The site on this bacterial amidohydrolase-related domain-containing protein poses a mixed chemical problem. A binder has to pair with an exposed strand, cover hydrophobic surfaces between helices and accommodate a loop rich in polar backbone groups, all among scattered charges. Our candidate is a minibinder of 93 residues.

Target sequence: MHAARNRVIARHRQTTFIGAHLANDGEDLAEAGHWLDEHPNLVLEIASRINELGRQPYTARDFFLKYADRILFGTDGPRSPDRLVLYWRFLETRDEYFPYAETPFPPQGFWRIYGLRLPDDVLKKVYSENAARVIPGVKERLAGTMRDER

Starting binder: GEEFPFFWPFGGDEDFIAIPSEDDPELYDEYKDYMDKIFPDFEKELKKATGPDEAFDAFEDLLEDEGFGDSSAFVAVDIFINAIAYYLRNFFS

Modelled complex:
């Protein structure tokens, strides 16, 4: 399976590929980094993976710092304000031992996670600037939205 | 051009989404047409929102009411919505 996907990504260098859910490598960030190093046209998106990333905050923080230009922010649909606030808490604070899910029945288990406290320049890349770079139309639409501060 | 053959037949536990490029103009034009169709109404609804519940209704309406023919449109729209939410954090924090 991985060999076939790697061949397709390598054959289409002018196409950007998004590996949703960290390409399912949330528990193996060395492997995720290997794919990013091997494929300049690959970016990764973090939806549904803060549960795994938050169990390894030192490794996850180093990963975000190293690949700051290659990580996109997604949540499998924002669904509720509580989900967004939870993802922001994870990326922006040093909070310890907090729930990774906004629901009372966490789907992967009952463990807690730790915040990464990413630097502001990395946060801007992950939250918006990388998407503006790789997804057509996003830069222009964000520029219009940002001029109307609320 | 409705298919993304090199990302979905290869999926096991992983989702790889191809972002259209100008080198594939049929798929690229379909993607741009989705974005150009959905954004003006979505932006108008966001400007009317007075709090997080109304903003989330606009997000969910966009994801549910648009005819997305593939998973790459959903993932791209999700990333786009979350980028906007970051700039409008007053409704979510």
């Amino acid at each position: 399976m991985h060999a076939a996907r790697n061949r397709v990504i390598a054959r289409h260098r002018q196409t950007t590929f998004i590996g949703a859910h960290l390409a399912n490598d949330g528990e193996d960030l060395a492997e995720a980094g290997h794919w990013l190093d091997e494929h300049p046209n690959l970016v990764l998106e973090i939806a549904s993976r803060i549960n795994e990333l938050g169990r390894q905050p030192y490794t996850a923080r180093d990963f975000f710092l190293k690949y700051a230009d290659r990580i996109l922010f997604g949540t499998d649909g924002p669904r509720s304000p509580d989900r967004l606030v939870l993802y922001w808490r994870f990326l922006e604070t040093r909070d310890e031992y907090f729930p990774y899910a906004e629901t009372p029945f966490p789907p992967q288990g009952f463990w807690r996670i730790y915040g990464l406290r990413l630097p502001d320049d990395v946060l801007k890349k992950v939250y918006s600037e990388n998407a503006a770079r790789v997804i057509p139309g996003v830069k222009e639409r964000l520029a219009g939205t940002m001029r109307d501060e609320r | 051009g409705e298919e993304f053959p090199f990302f979905w037949p290869f999926g096991g536990d992983e989702d790889f989404i191809a972002i259209p490029s100008e080198d594939d103009p049929e798929l690229y034009d379909e993607y741009k047409d989705y974005m150009d169709k959905i954004f003006p109404d979505f932006e108008k609804e966001l400007k009317k929102a007075t709090g997080p519940d109304e903003a989330f209704d606009a997000f969910e309406d966009l994801l549910e009411d648009e005819g997305f023919g593939d998973s790459s449109a959903f993932v791209a729209v999700d990333i786009f919505i979350n980028a906007i939410a970051y700039y409008l954090r007053n409704f979510f924090s």

Every structure and change in binding here is a prediction, not a measurement. Each variant is built on the working design, the best so far, and its mutations are carried forward only if it does better.

We begin with tryptophan in place of the binder's Tyr31 and histidine in place of its Arg89. Tyr31, in helix 1, touches target Ile135 and Pro136; Arg89, in helix 3, lies against target Trp88 and forms a salt bridge with Glu92. With these mutations, predicted binding weakens. Tryptophan preserves the tyrosine's contacts, while histidine keeps Trp88 but loses the bridge. That is a plausible cost, though binder Tyr87 also loses contact with target Ser128 and Leu142.

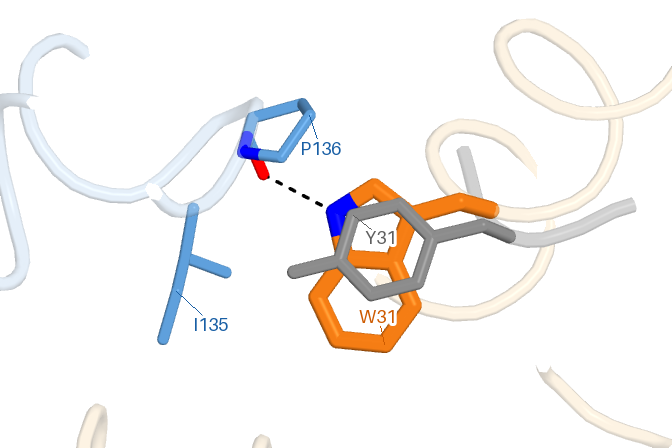
Tryptophan (orange) in place of binder Tyr31 (gray), with target Ile135 and Pro136 in blue. Only one of the repeated predictions is pictured each time, with dashes for its possible hydrogen bonds; the description keeps to bonds found in a majority of the models.

In helix 3, serine goes in place of Phe74, and tryptophan in place of both Ala83 and Leu88. Phe74 touches target Asp76, Ala83 sits against target Ser128 and Leu142, and Leu88 has no consistent partner. Set against the working design, this variant's computed binding is far worse. It cannot be placed reliably on the target, so crowding at the small alanine's position is only a guess.

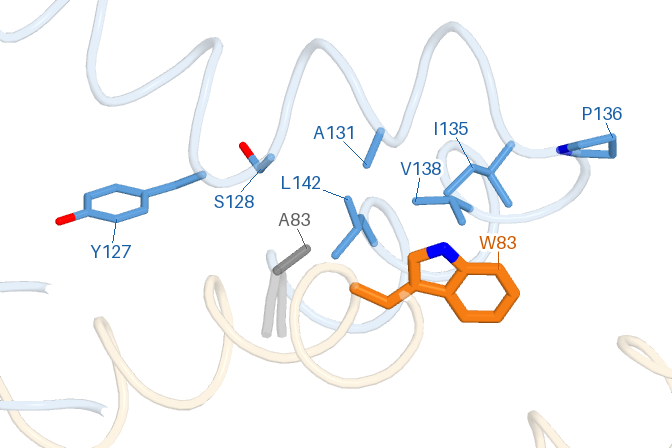
Tryptophan in place of Ala83, overlaid on the working design's pose near target Ser128, Ala131 and Leu142.

Next come tyrosine in place of Phe10, serine in place of Asn82 and leucine in place of Arg89. Phe10 is an unengaged loop residue; Asn82, in helix 3, touches target Phe73 and hydrogen-bonds to Thr75; Arg89 pairs with target Glu92. The combination is predicted to reduce affinity. Tyrosine reaches target Val8, but the hydrogen bond and salt bridge both disappear, which probably outweighs that gain.

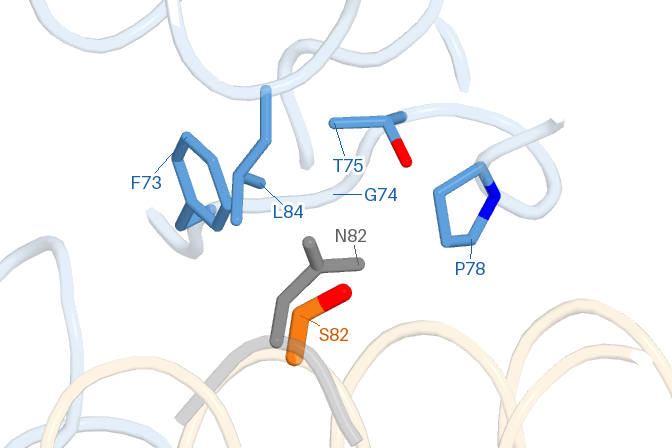
Serine in place of Asn82, beside target Phe73 and Thr75.

Another variant puts asparagine in place of Gly11, a loop residue without a regular partner, and methionine in place of Phe16, which reaches from the binder's strand to target Arg5, Ile9, Gly19, Ala23 and Leu42. It shows reduced binding in the prediction. Methionine exchanges the last three for target Phe17 and Trp35, while asparagine engages nothing. Either the repacking or the loss of a flexible glycine could be responsible.

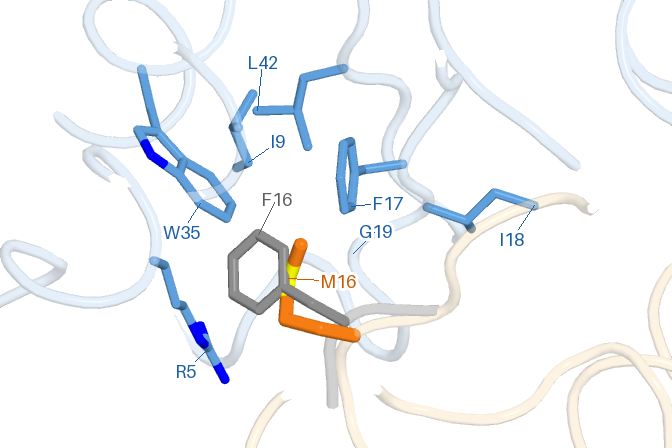
Methionine in place of Phe16, among target Arg5, Ile9, Phe17 and Trp35.

Now take leucine in place of Ile19 and serine in place of Glu64. Ile19, just past the strand, makes a backbone hydrogen bond with target Thr16 and touches Ile18 and Pro136; Glu64, in helix 2, makes no lasting contact. With this pair, modelled binding improves, and both mutations enter the working design. Leucine keeps the backbone bond and trades Pro136 for target Val134 and Ile135. It may fit this hydrophobic patch better, although the serine, still unengaged, could contribute indirectly.

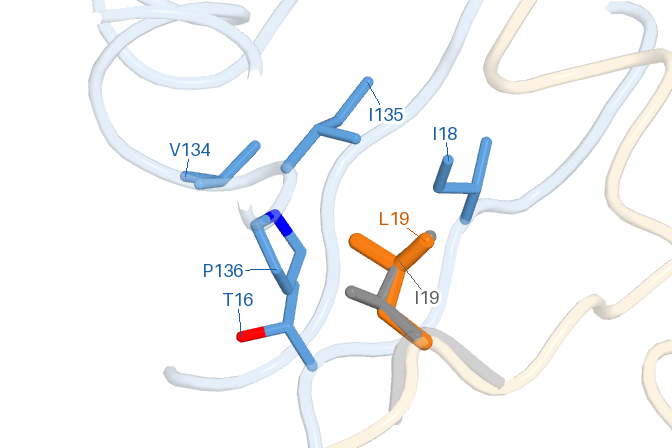
Leucine in place of Ile19, near target Thr16, Ile18, Val134 and Ile135.

Phenylalanine in place of Tyr31 comes with glutamate in place of Phe56. Tyr31 hydrogen-bonds to the backbone of target Pro136, and Phe56, in helix 2, covers target Pro78 through Pro81 and Leu84. Compared with the working design, predicted binding is worse. The hydrogen bond goes with the hydroxyl, and glutamate retains only Pro81. A charged side chain is probably a poor substitute for a ring spread across that loop.

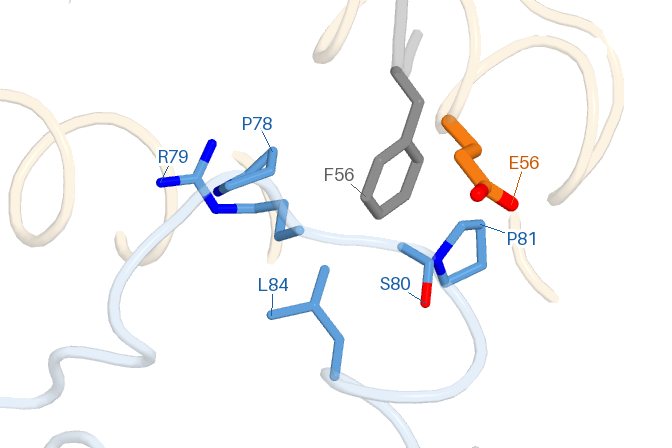
Glutamate in place of Phe56, by target Pro78, Pro81 and Leu84.

Then we have leucine in place of Pro20, methionine in place of Phe56 and glutamine in place of Tyr87. Pro20, in a loop, grazes target Pro136; Phe56 covers the target's Pro78 loop; Tyr87, in helix 3, hydrogen-bonds to target Ser128 and touches Met146. This change is expected to reduce affinity sharply. No dependable binding geometry emerges, so although removing two interface rings looks costly, contacts cannot confirm it.

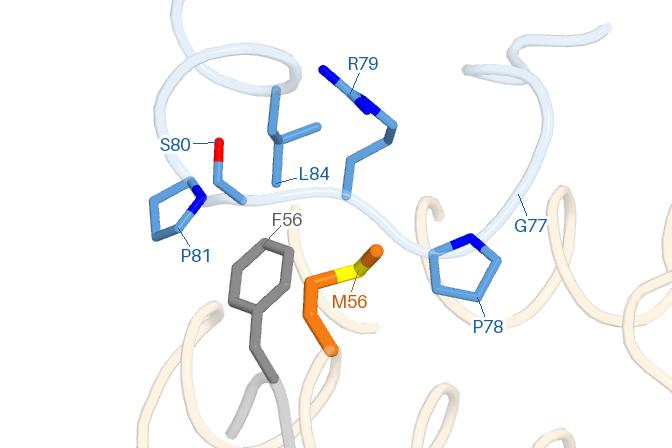
Methionine in place of Phe56, with target Gly77 through Pro81 and Leu84.

Glutamate in place of Pro20 is paired with serine in place of Asp78. The proline skims target Pro136, while Asp78, in helix 3, hydrogen-bonds to the backbone of target Thr75, Asp76 and Gly77. The variant shows greatly reduced computed binding. Its placement is uncertain, but serine would plausibly struggle to replace a carboxylate that gathers several backbone groups. Losing the rigid proline may also matter.

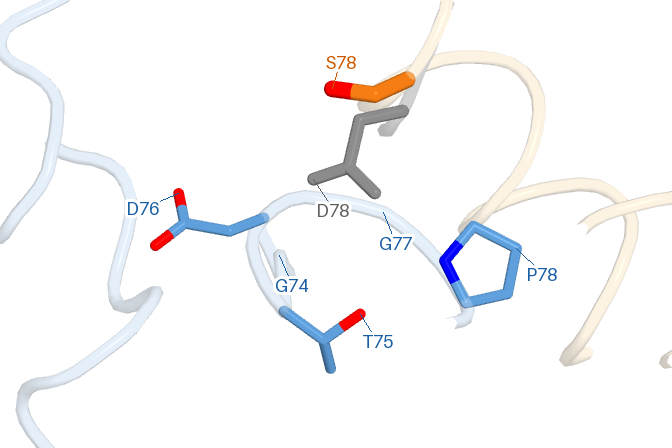
Serine in place of Asp78, beside target Thr75, Asp76 and Gly77.

Histidine in place of the same loop-binding Asp78 comes with leucine in place of Tyr86, a helix 3 residue resting on target Tyr127. With these mutations, predicted binding weakens. The binder shifts: histidine meets target Glu45 without the backbone bonds, leucine moves to target Ser128 and Met146, and binder Phe74 and Ile79 lose contacts. Both replacements of Asp78 suggest that it positions the helix, though neither is tested alone.

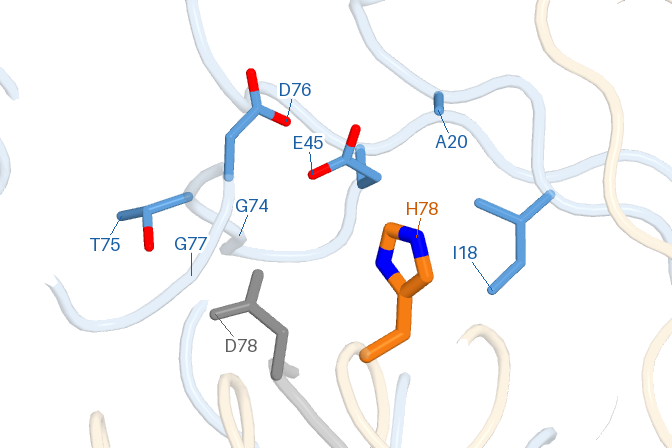
Histidine in place of Asp78, near target Glu45, Thr75 and Asp76.

Consider tyrosine in place of Phe16, beside target Arg5 and Ile9, and arginine in place of Phe92, which meets target Pro81 and Trp88 from the end of helix 3. Against the working design, modelled binding is far worse. Tyrosine keeps the same neighbours, whereas arginine finds no stable partner. Lost aromatic packing at Trp88 is a likely cause, though burying the tyrosine's hydroxyl could add a penalty.

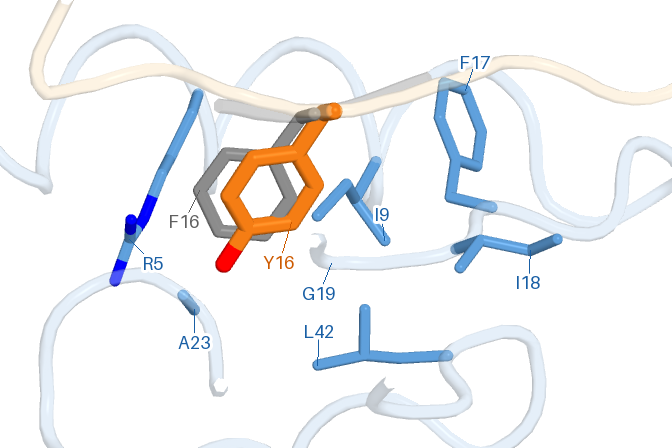
Tyrosine in place of Phe16, among target Arg5, Ile9, Ala23 and Leu42.

Methionine in place of Phe16 returns, now with isoleucine in place of Ala55 in helix 2 and glutamate in place of Phe91 in helix 3. Only Phe16, in its pocket by target Ile9, has steady contacts beforehand. The combination is predicted to enhance affinity, and all three are kept. Methionine again reaches target Phe17 and Trp35, the other two stay unengaged, and binder Phe4 and Lys47 pick up target Val8 and Asp148, respectively. Since the same methionine appeared in a weaker variant, its companions probably matter, in ways the contacts do not explain.

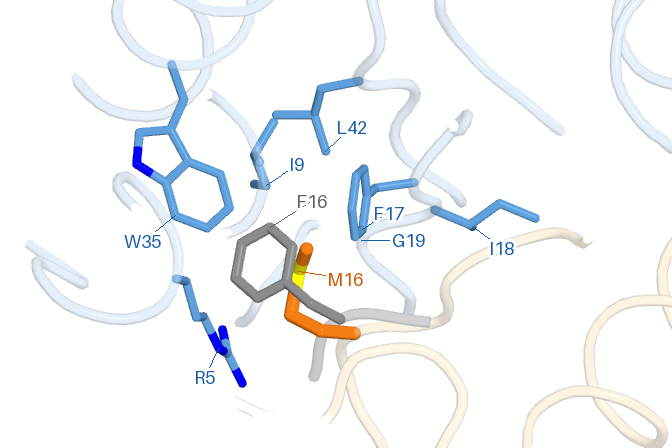
Methionine in place of Phe16, with target Ile9, Phe17, Trp35 and Leu42.

Leucine in place of Gly12 and glutamine in place of Lys32 alter a loop and helix 1, where neither old residue holds the target. This variant shows improved predicted binding and becomes the working design. Leucine covers target Val8 and Phe17, while glutamine touches target Pro136 and hydrogen-bonds to Arg141. Either addition could explain the gain, which comes despite lost hydrogen bonds from binder Tyr31 and Tyr87.

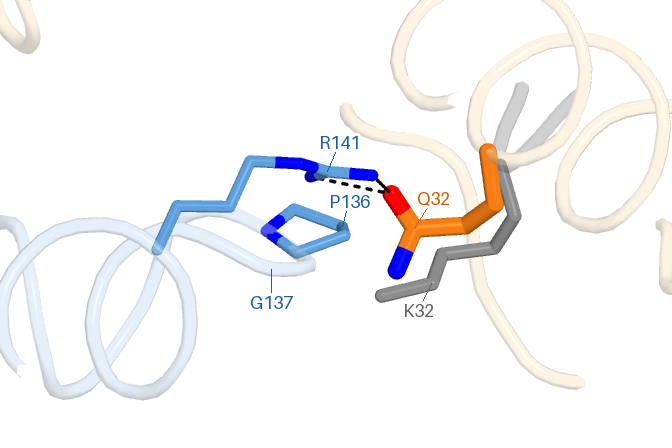
Glutamine in place of Lys32, near target Pro136 and Arg141.

Next are leucine in place of Met35, which touches target Arg141 from helix 1, and tyrosine in place of Phe59, which touches target Pro78 from helix 2. With these mutations, computed binding weakens greatly. Both contacts survive and tyrosine adds target Gly77, but binder Leu19, Pro20 and Gln32 lose packing around target Val134 and Pro136. A poorly accommodated hydroxyl or a nudged helix might contribute; the size of the loss remains unexplained.

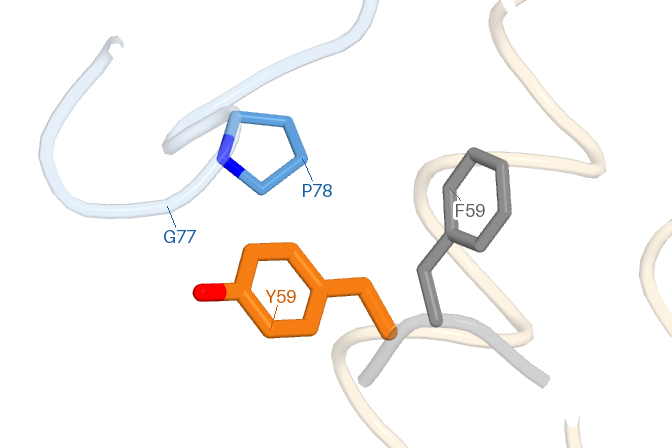
Tyrosine in place of Phe59, beside target Gly77 and Pro78.

Tyrosine in place of Phe39 accompanies methionine in place of Ile84. Phe39, in helix 1, lies against target Arg141, and Ile84, in helix 3, just brushes target Leu142. Relative to the working design, predicted binding is far worse. Tyrosine keeps Arg141 and methionine engages target Leu142 and Thr145, yet binder Phe92 leaves target Pro81 and Trp88. The longer side chains may disturb how the helices sit together.

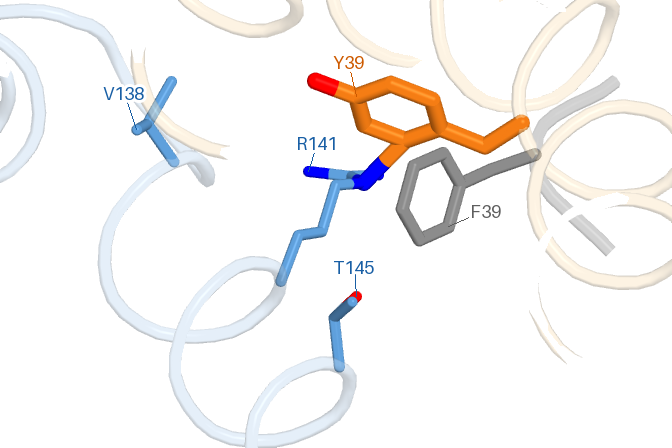
Tyrosine in place of Phe39, near target Val138, Arg141 and Thr145.

Now come phenylalanine in place of Met16, alanine in place of Pro52 and tyrosine in place of Glu91. Met16 fills the pocket lined by target Phe17 and Trp35, Pro52 in helix 2 grazes target Pro81, and Glu91 by now forms a salt bridge with target Arg150. This change is expected to reduce affinity greatly. Phenylalanine retains only target Arg5 and Ile9, alanine is unengaged, and tyrosine swaps the bridge for a hydrogen bond to the backbone of target Glu149. Thinner packing and the lost charge pair may both contribute.

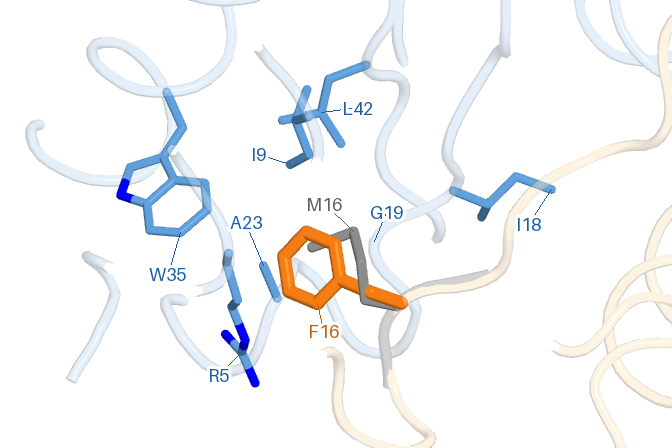
Phenylalanine in place of Met16, among target Arg5, Ile9, Trp35 and Leu42.

The best design overall therefore carries Leu12, Met16, Leu19, Gln32, Ile55, Ser64 and Glu91. It is predicted to bind far better than the starting binder, with a confidently modelled interface.

Final binder: GEEFPFFWPFGLDEDMIALPSEDDPELYDEYQDYMDKIFPDFEKELKKATGPDEIFDAFEDLLSDEGFGDSSAFVAVDIFINAIAYYLRNEFS

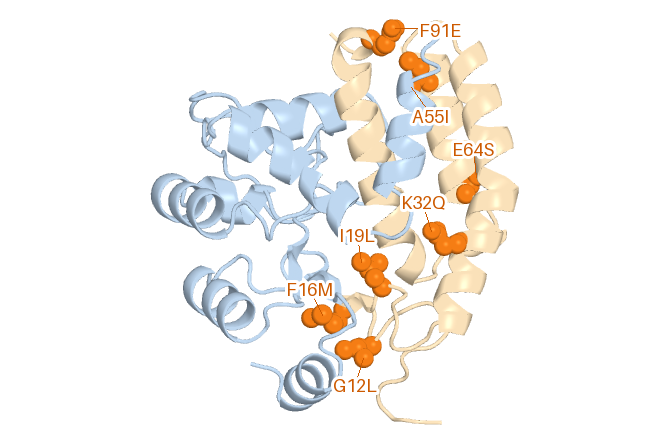
The whole final complex, with the target pale blue, the binder pale orange and the mutated side chains as orange spheres.

The predictions favor a binder that pairs its backbone at positions 15, 17 and 19 with target Ala20, Ile18 and Thr16, with hydrophobic side chains nearby. Leu12, Met16 and Leu19 serve here, though each arrived with other mutations, and methionine's merit depends on context. In helix 1, Gln32 and Asp36 offer polar partners to target Arg141, while Met35 and Phe39 lie against it.

Across the other helices, the favored pattern is phenylalanine at binder positions 56 and 59 over target Pro78, with Asp78 and Asn82 hydrogen-bonding to the same loop. It includes a small residue at 83, aromatic rings at 86, 87 and 92, and Arg89 and Glu91 opposite target Glu92 and Arg150.

With the caution that mutations were always made in groups, the predictions argue against replacing interface rings with charged or small polar residues, enlarging Ala83, or giving up Asp78 or Arg89. Even an added hydroxyl deserves care: every variant with tyrosine in place of binder Phe16, Phe39 or Phe59 is predicted to bind far worse.